User: The target is a HutD-family protein from Alphaproteobacteria.

Target sequence: MGHIEVLRAADRVAMPWKNGGGITHEIAIFPADAGMDDFLWRLSMAEVAAPGPFSAFSGIDRILAVLDGTLHLSGDTIGDIFITPQSTPCAFPGDAAVIGQPIGGPVLDLNAMVRTGAYRAEMRHLAPSDHRVGAPSAAFVALGPVRCEADGIVETLDRLDCLLLEDVMTISFTGTANALLVRFLPA

Starting binder: SLSEEEIEFLRELAKEFVENGTAEMDREIQEELNIEQLIRFYEFVNQFARERAAASGGSGAASAAQR

Computed backbone of the complex, before any changes:
């Protein structure tokens, strides 16, 4: 018996960065009352308009997908990686020195963070079909209009709407758009 | 610097990538091209992606503003 929560893009609170280079929208955080010092996992979207360093987070692992635009990541450990909506999501340690540069315009990214040793995060692109969720906690992120079904519940999602899935075994969706599945796996 | 021939090649590759690009094609491109070529290639990709969005009536939503 699972739980499904619909998290609409329109309900998110924009959190502009202090330096003016972007905006973060928190999608979900676990535990729900956690802050930046004690979350076990966190999912967010960021609008990146200017080049700059990624904030360093000790004891955190990150995985990042690009939803719109192209992001050039560079650093001594990471080398040079270009991430587009077609690219495989990029995992890197939260304390790695990484510079992010939008190429040819602003970027929207999806960022999952997990406490090292407590959780692992995975991100996977899905085409419309039936899929195993494969994790006790997961987020389904719509990349356009889709109709989803999980545990007998049907939801219609627009681009960037999410379902938070707790103890859900399978998710099915139809439509013209793909999705991203973010898994939070206990370490 | 990039030659005229290289620039035209990258432009045509970017058109194909916007139309039919996959994760495998993205990996192959990043393995084959140097940094200067990749920056120009992805500049073309973003240019064509915006032009395609504008042509399909998406011009008012080009920025990723939340609401």
């Amino acid at each position: 018996m699972g739980h499904i929560e619909v998290l609409r893009a329109a309900d998110r609170v924009a959190m502009p960065w202090k330096n003016g280079g972007g905006i973060t929208h928190e999608i979900a955080i676990f535990p729900a009352d956690a802050g930046m010092d004690d979350f076990l996992w966190r999912l967010s979207m960021a609008e990146v308009a200017a080049p700059g360093p990624f904030s360093a987070f000790s004891g955190i692992d990150r995985i990042l997908a690009v939803l719109d635009g192209t992001l050039h990541l560079s650093g001594d450990t990471i080398g040079d990686i270009f991430i587009t909506p077609q690219s495989t999501p990029c995992a890197f340690p939260g304390d790695a020195a990484v510079i992010g540069q939008p190429i040819g315009g602003p970027v929207l990214d999806l960022n999952a963070m997990v406490r090292t040793g407590a959780y692992r995060a995975e991100m996977r692109h899905l085409a419309p079909s039936d899929h195993r969720v494969g994790a006790p906690s997961a987020a389904f992120v719509a990349l356009g209009p889709v109709r989803c079904e999980a545990d007998g519940i049907v939801e219609t999602l627009d681009r960037l709407d999410c379902l938070l899935l707790e103890d859900v075994m399978t998710i099915s969706f139809t439509g013209t758009a793909n999705a991203l599945l973010v898994r939070f796996l206990p370490a | 610097s990039l030659s005229e021939e290289e620039i035209e090649f990258l432009r045509e590759l970017a058109k194909e990538f916007v139309e039919n690009g996959t994760a495998e094609m993205d990996r192959e491109i990043q393995e084959e091209l140097n940094i200067e070529q990749l920056i120009r290639f992805y500049e073309f990709v973003n240019q064509f992606a915006r032009e395609r969005a504008a042509a399909s009536g998406g011009s008012g939503a080009a920025s990723a503003a939340q609401r």

Advisor: The structures and binding outcomes that follow are all predicted by computation, and none is an experimental measurement.

User: What does N46I do in the binder's third helix?

Advisor: It is predicted to weaken binding. Binder N46 hydrogen-bonds to target T70 and the backbone of target I103, and touches target G69. Isoleucine rests against G69 and T70 in a shifted pose, but its side chain cannot form hydrogen bonds, which probably explains the loss. The starting binder remains the best design so far.

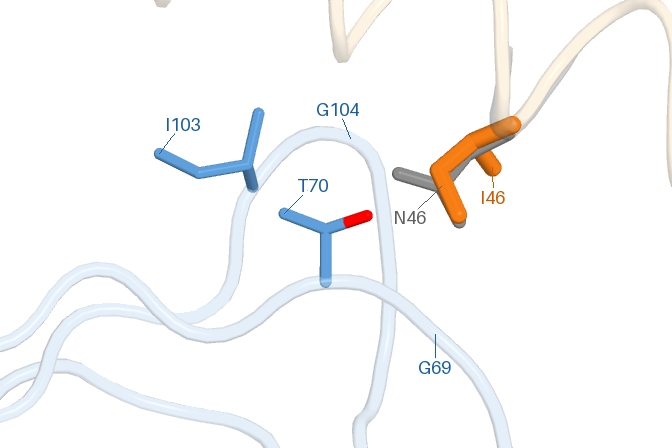
N46I is shown near target G69, T70, I103 and G104, with the old side chain gray, the new one orange and target residues blue. In every panel, a dashed line is a polar contact in that particular model; the text goes by what most predictions agree on, which may be fewer bonds.

User: How about F17L, in the first helix?

Advisor: Computed binding goes up. Binder F17 lies against target Q86, whereas the smaller leucine makes no lasting contact with the target. Losing a contact does not itself explain a gain, but the binder also moves, and it may settle better elsewhere. F17L is carried forward into the best design so far.

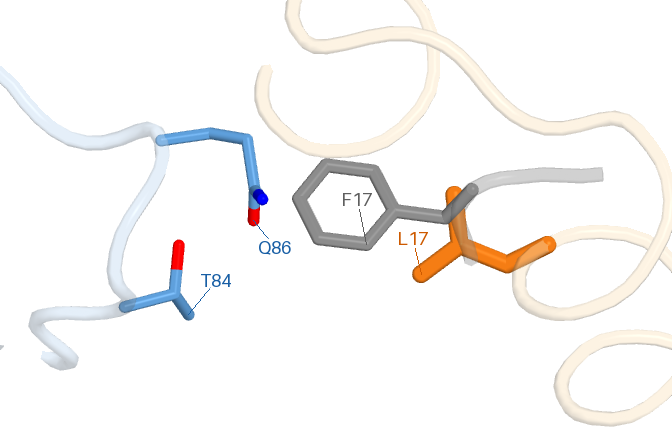
F17L is shown with target T84 and Q86.

User: What happens with T22D/S63A/R67Q?

Advisor: This mutant is predicted to bind much more weakly. Binder positions 22 and 67 are in loops and 63 is in the fourth helix, and none holds a contact with the target before or after. The pose changes, but the contacts offer no explanation. The replacements are dropped.

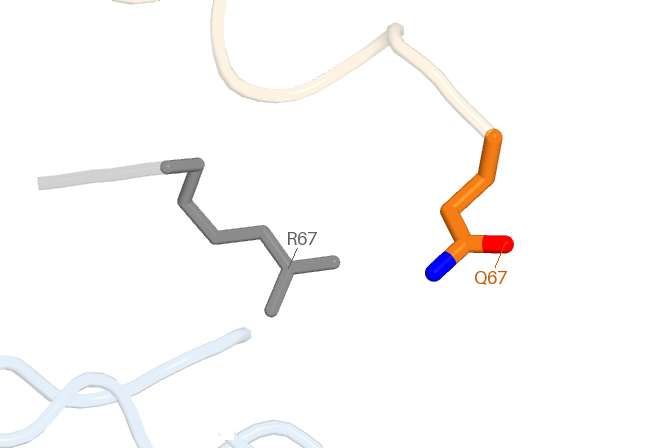
R67Q is shown with the old binder laid onto the new pose and no target residue near enough to draw.

User: And A64D, in the fourth helix?

Advisor: Computed binding is essentially unchanged. Neither alanine nor aspartate at binder position 64 engages the target consistently, so the added negative charge seems to be tolerated, although the pose shifts. The best design so far still carries only F17L.

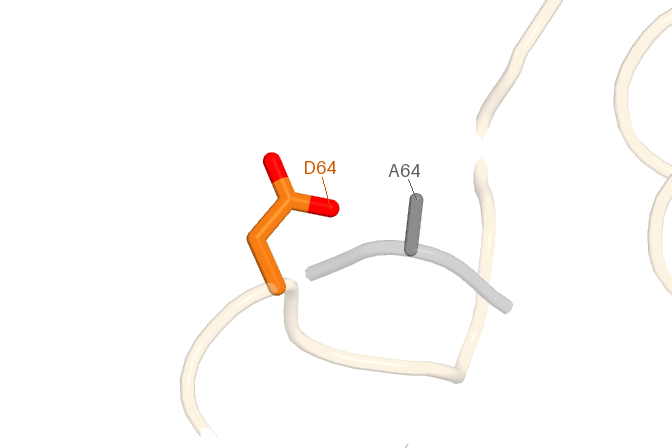
A64D is shown with the old binder laid onto the new pose and no target residue within drawing range.

User: What is the prediction for L38V/E43R/R67N?

Advisor: It is expected to reduce affinity sharply. In the third helix, binder L38 leans on target F82 and binder E43 on target G104, while binder R67 has no regular partner. The mutant cannot be placed reliably on the target, so its new contacts are unknown. Valine may be too short to reach the F82 ring, and arginine reverses the charge at 43, but these effects cannot be separated. None is kept.

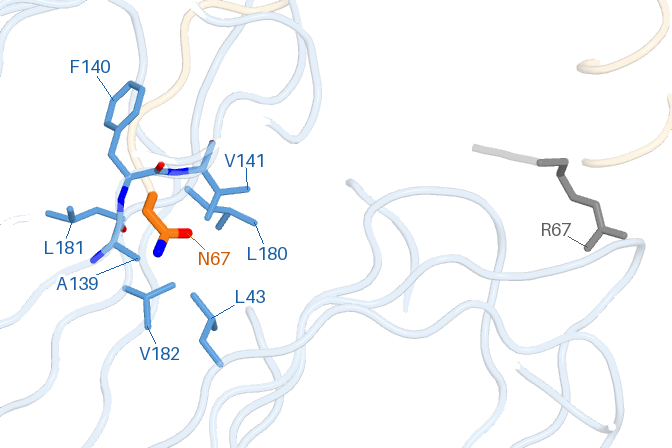
R67N is shown on the earlier design's pose, near target residues including L43, F140, V141 and L181.

User: What does S63A do by itself?

Advisor: Computed binding goes down steeply. The binder sits differently, yet neither serine nor alanine at 63 has a persistent target contact, so the interface gives no clear reason. This replacement alone could account for the result of T22D/S63A/R67Q, though that does not show the other two to be harmless. Binder S63 stays.

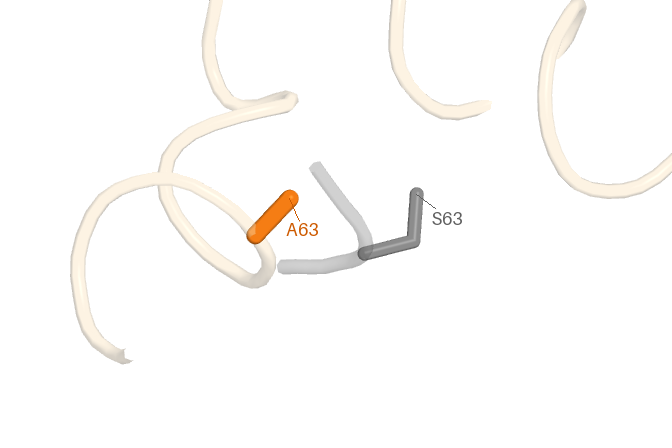
S63A is shown with the old binder laid onto the new pose and no target residue close enough to appear.

User: How does I39K/E43R/N46Y fare?

Advisor: It is expected to hurt binding badly. All three sit in the binder's third helix, where I39 touches target F82 and I103, E43 touches target G104, and N46 hydrogen-bonds to target T70 and the I103 backbone. No dependable arrangement emerges for the mutant. Lysine would bring charge to a hydrophobic patch, and tyrosine is probably too large to reproduce the asparagine's bonds. The charge reversal at 43 may contribute too. The best design so far is unchanged.

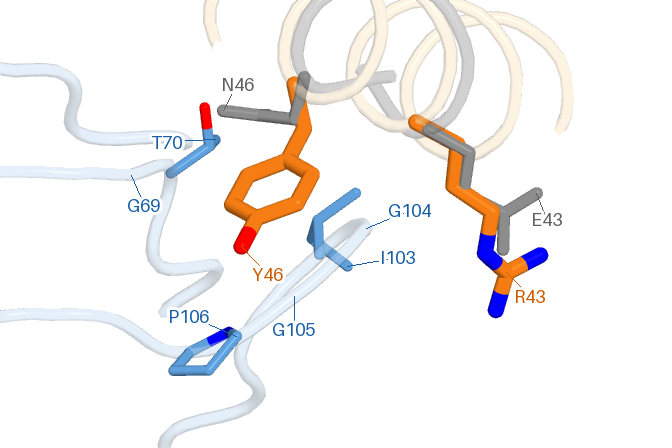
N46Y and E43R are shown with target G69, T70 and I103 through P106.

User: What about I35M/I39V/Y42A, in the same helix?

Advisor: The prediction is much weaker binding. Binder I35 rests on target D80, binder I39 on target F82 and I103, and binder Y42 spreads across target T70, F82, T84 and I103. Where the mutant would sit is uncertain. Removing the tyrosine ring and shortening the isoleucine at 39 plausibly strips away much of the cover over F82, though no single replacement is tested here. All are discarded.

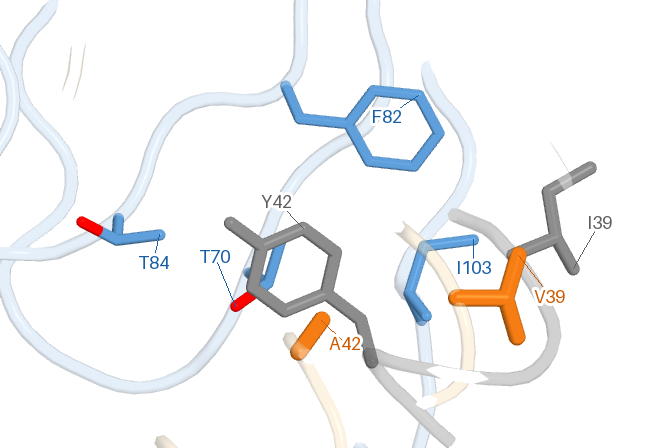
Y42A and I39V are shown with target T70, F82, T84 and I103.

User: And Q30T/I39F/Q66S?

Advisor: Computed binding falls a long way. Binder Q30, in the second helix, hydrogen-bonds to the backbone of target F82, binder I39 meets target F82 and I103, and binder Q66 has no stable contact. The mutant's position is unresolved. Threonine may not reach that backbone, and phenylalanine may crowd the space that isoleucine fills. The F17L binder remains the best design so far.

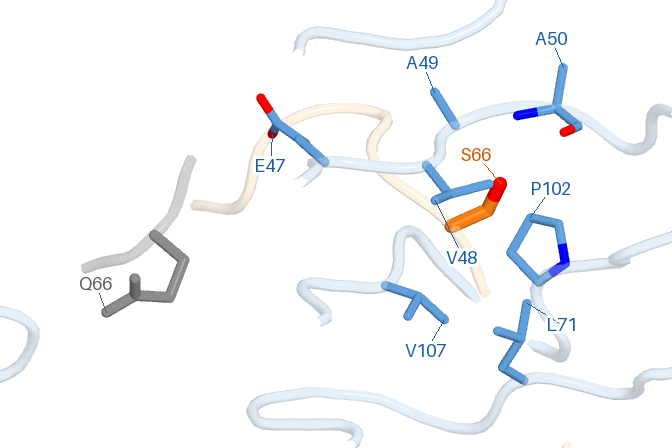
Q66S is shown on the earlier design's pose, near target residues including E47, V48, L71 and P102.

User: What comes of L17Y/F44L/A64D?

Advisor: This mutant is predicted to bind more tightly. Where binder L17 has no lasting contact, Y17 lies against target T84 and Q86 and hydrogen-bonds to T84. Tyrosine seems suited to this polar loop, offering both a flat ring and a hydroxyl. As the pose adjusts, binder A23 gains a backbone-to-backbone hydrogen bond with target Q86 and binder D26 nestles against target S87, while binder Y42 loses touch with target I103.

Binder positions 44 and 64 have no steady target contact before or after, and A64D alone makes little predicted difference. Y17 is thus a plausible contributor, but F44L could also matter, perhaps through the binder's own packing. All three are carried forward as the best design so far.

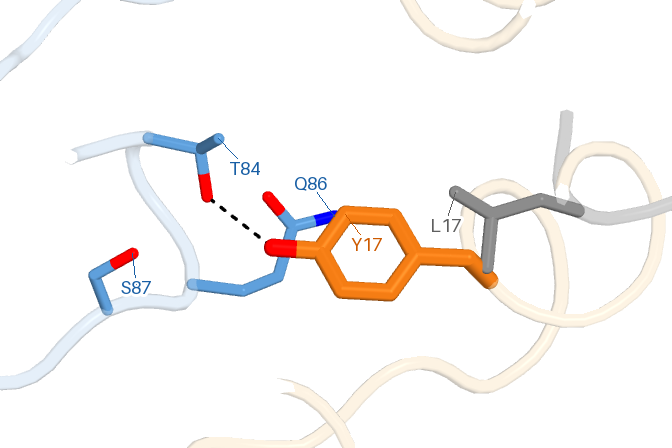
L17Y is shown with target T84, Q86 and S87.

User: What does Y17F/D26N/E43K do?

Advisor: It is predicted to weaken binding greatly. Binder Y17 and D26 hydrogen-bond to target T84 and S87 respectively, and binder E43 now touches target I103. The mutant has no trustworthy docked position. Phenylalanine lacks the hydroxyl for the T84 bond, asparagine removes the charge beside S87, and lysine reverses the charge at 43. Any of these could matter, and none is adopted.

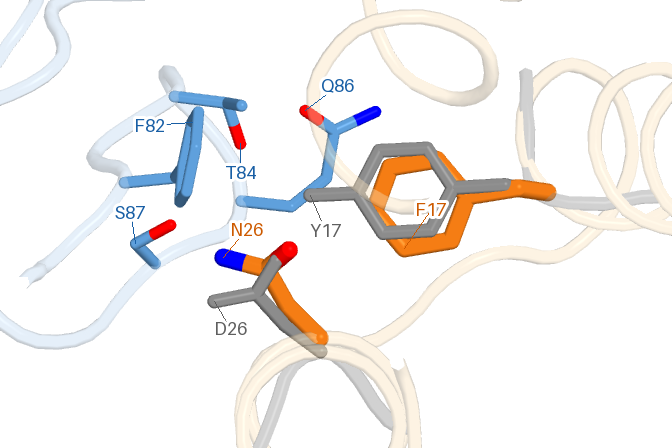
D26N and Y17F are shown on the earlier design's pose with target F82, T84, Q86 and S87.

User: How about D26Y/L38V/N46A?

Advisor: Affinity is expected to drop substantially. Binder D26 bonds to target S87, binder L38 contacts target F82, and binder N46 bonds to target T70 and the I103 backbone. The prediction cannot settle on a placement for the mutant. A bulky tyrosine at 26, a shorter valine at 38 and an alanine with no polar side chain at 46 could weaken separate parts of the interface together. The best design so far stands.

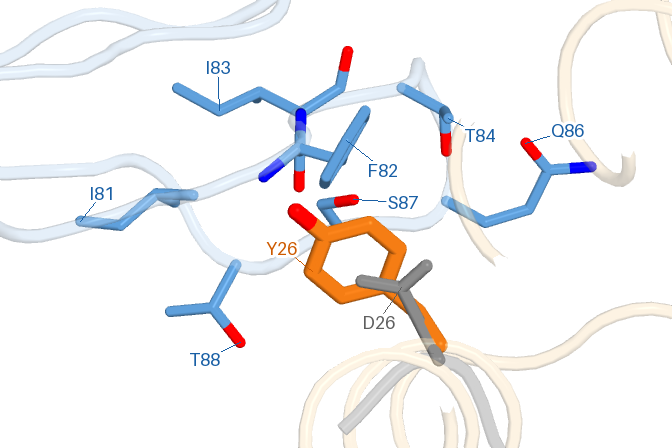
D26Y is shown on the earlier design's pose with target I81 through T84 and Q86 through T88.

User: What is expected of Q30V/I39L/Y42D?

Advisor: Computed binding goes down heavily. Binder Q30, I39 and Y42 all touch target F82, with Q30 also bonding to its backbone. No reliable complex is predicted for the mutant. Valine cannot supply that hydrogen bond, and aspartate puts a small charged group where a broad ring sits. I39L is chemically milder, but its own effect is unknown. These are not kept.

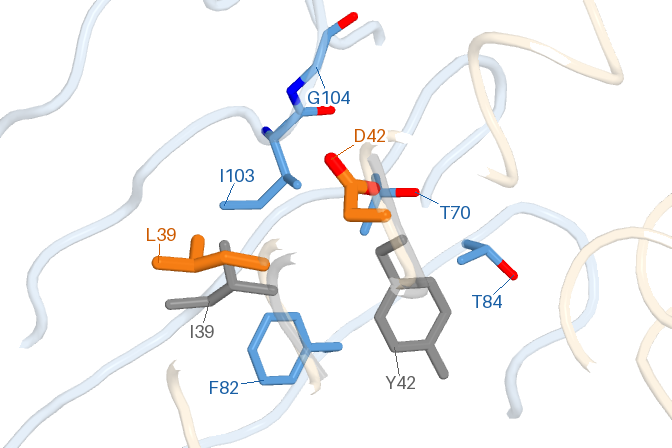
Y42D and I39L are shown on the earlier design's pose with target T70, F82, T84, I103 and G104.

User: And Y17T/L38H/I39L?

Advisor: Much weaker binding is predicted. Binder Y17 engages target T84 and Q86, while binder L38 and I39 press against target F82. The mutant's contacts cannot be read because its placement is doubtful. Threonine likely falls short of the loop, and the more polar histidine may suit F82 less well than leucine does. The best design so far holds.

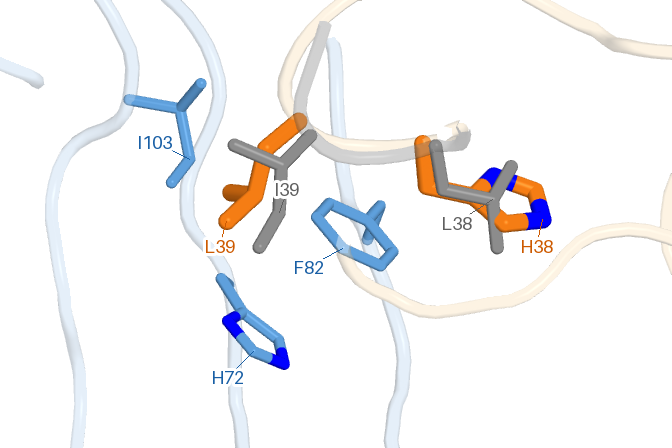
I39L and L38H are shown on the earlier design's pose with target H72, F82 and I103.

User: What happens with Y17L/L38E/R50Q?

Advisor: It is expected to hurt binding severely, and the mutant finds no convincing position. Binder R50 only grazes target G104, G105 and P106, so glutamine has little direct contact to lose. Leucine at 17 cannot keep the bond to target T84, although it is tolerated in the F17L mutant. Glutamate at 38 would set a charge against the ring of target F82, a plausible but unisolated cause. The replacements are dropped.

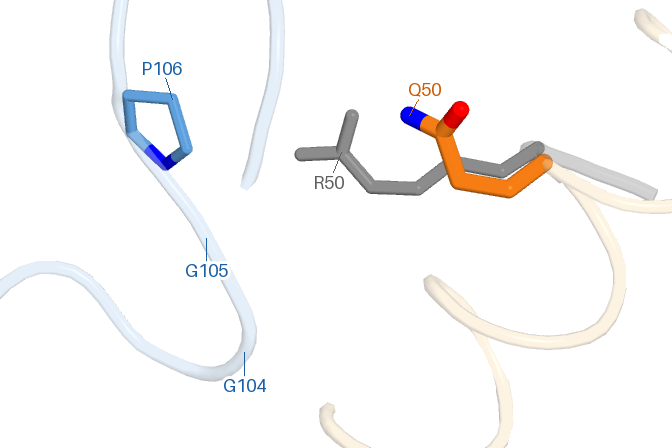
R50Q is shown on the earlier design's pose with target G104, G105 and P106.

User: Which design is best overall?

Advisor: The one carrying F17Y/F44L/A64D relative to the start. It is predicted to bind far more tightly than the starting binder, and its interface is modelled with confidence.

Final binder: SLSEEEIEFLRELAKEYVENGTAEMDREIQEELNIEQLIRFYELVNQFARERAAASGGSGAASDAQR

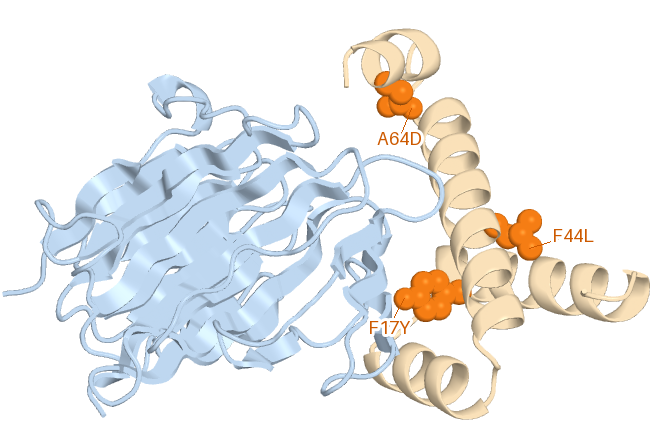
The whole final complex is shown with the target pale blue, the binder pale orange and the side chains that differ from the start as orange spheres.

User: What does this target want from a binder?

Advisor: The predictions favor hydrophobic cover over target F82, supplied by binder I35, L38, I39 and the aromatic Y42, with hydrogen bonds around it. Binder Q30 offers a long amide to the F82 backbone, and N46 a short one to target T70 and the I103 backbone, with E43 also lying against I103. At the target's T84 to S87 loop, they favor tyrosine at binder 17 for T84, the backbone of binder A23 for Q86, and aspartate at binder 26 for S87.

They disfavor charged or smaller side chains over F82, positive charge at binder 43, and loss of the hydrogen-bonding groups at binder 26, 30 and 46. Most of that evidence comes from combined replacements, so it is firmest for N46, which is also replaced alone. The predictions favor keeping binder S63 as well, even though its contacts do not reveal why.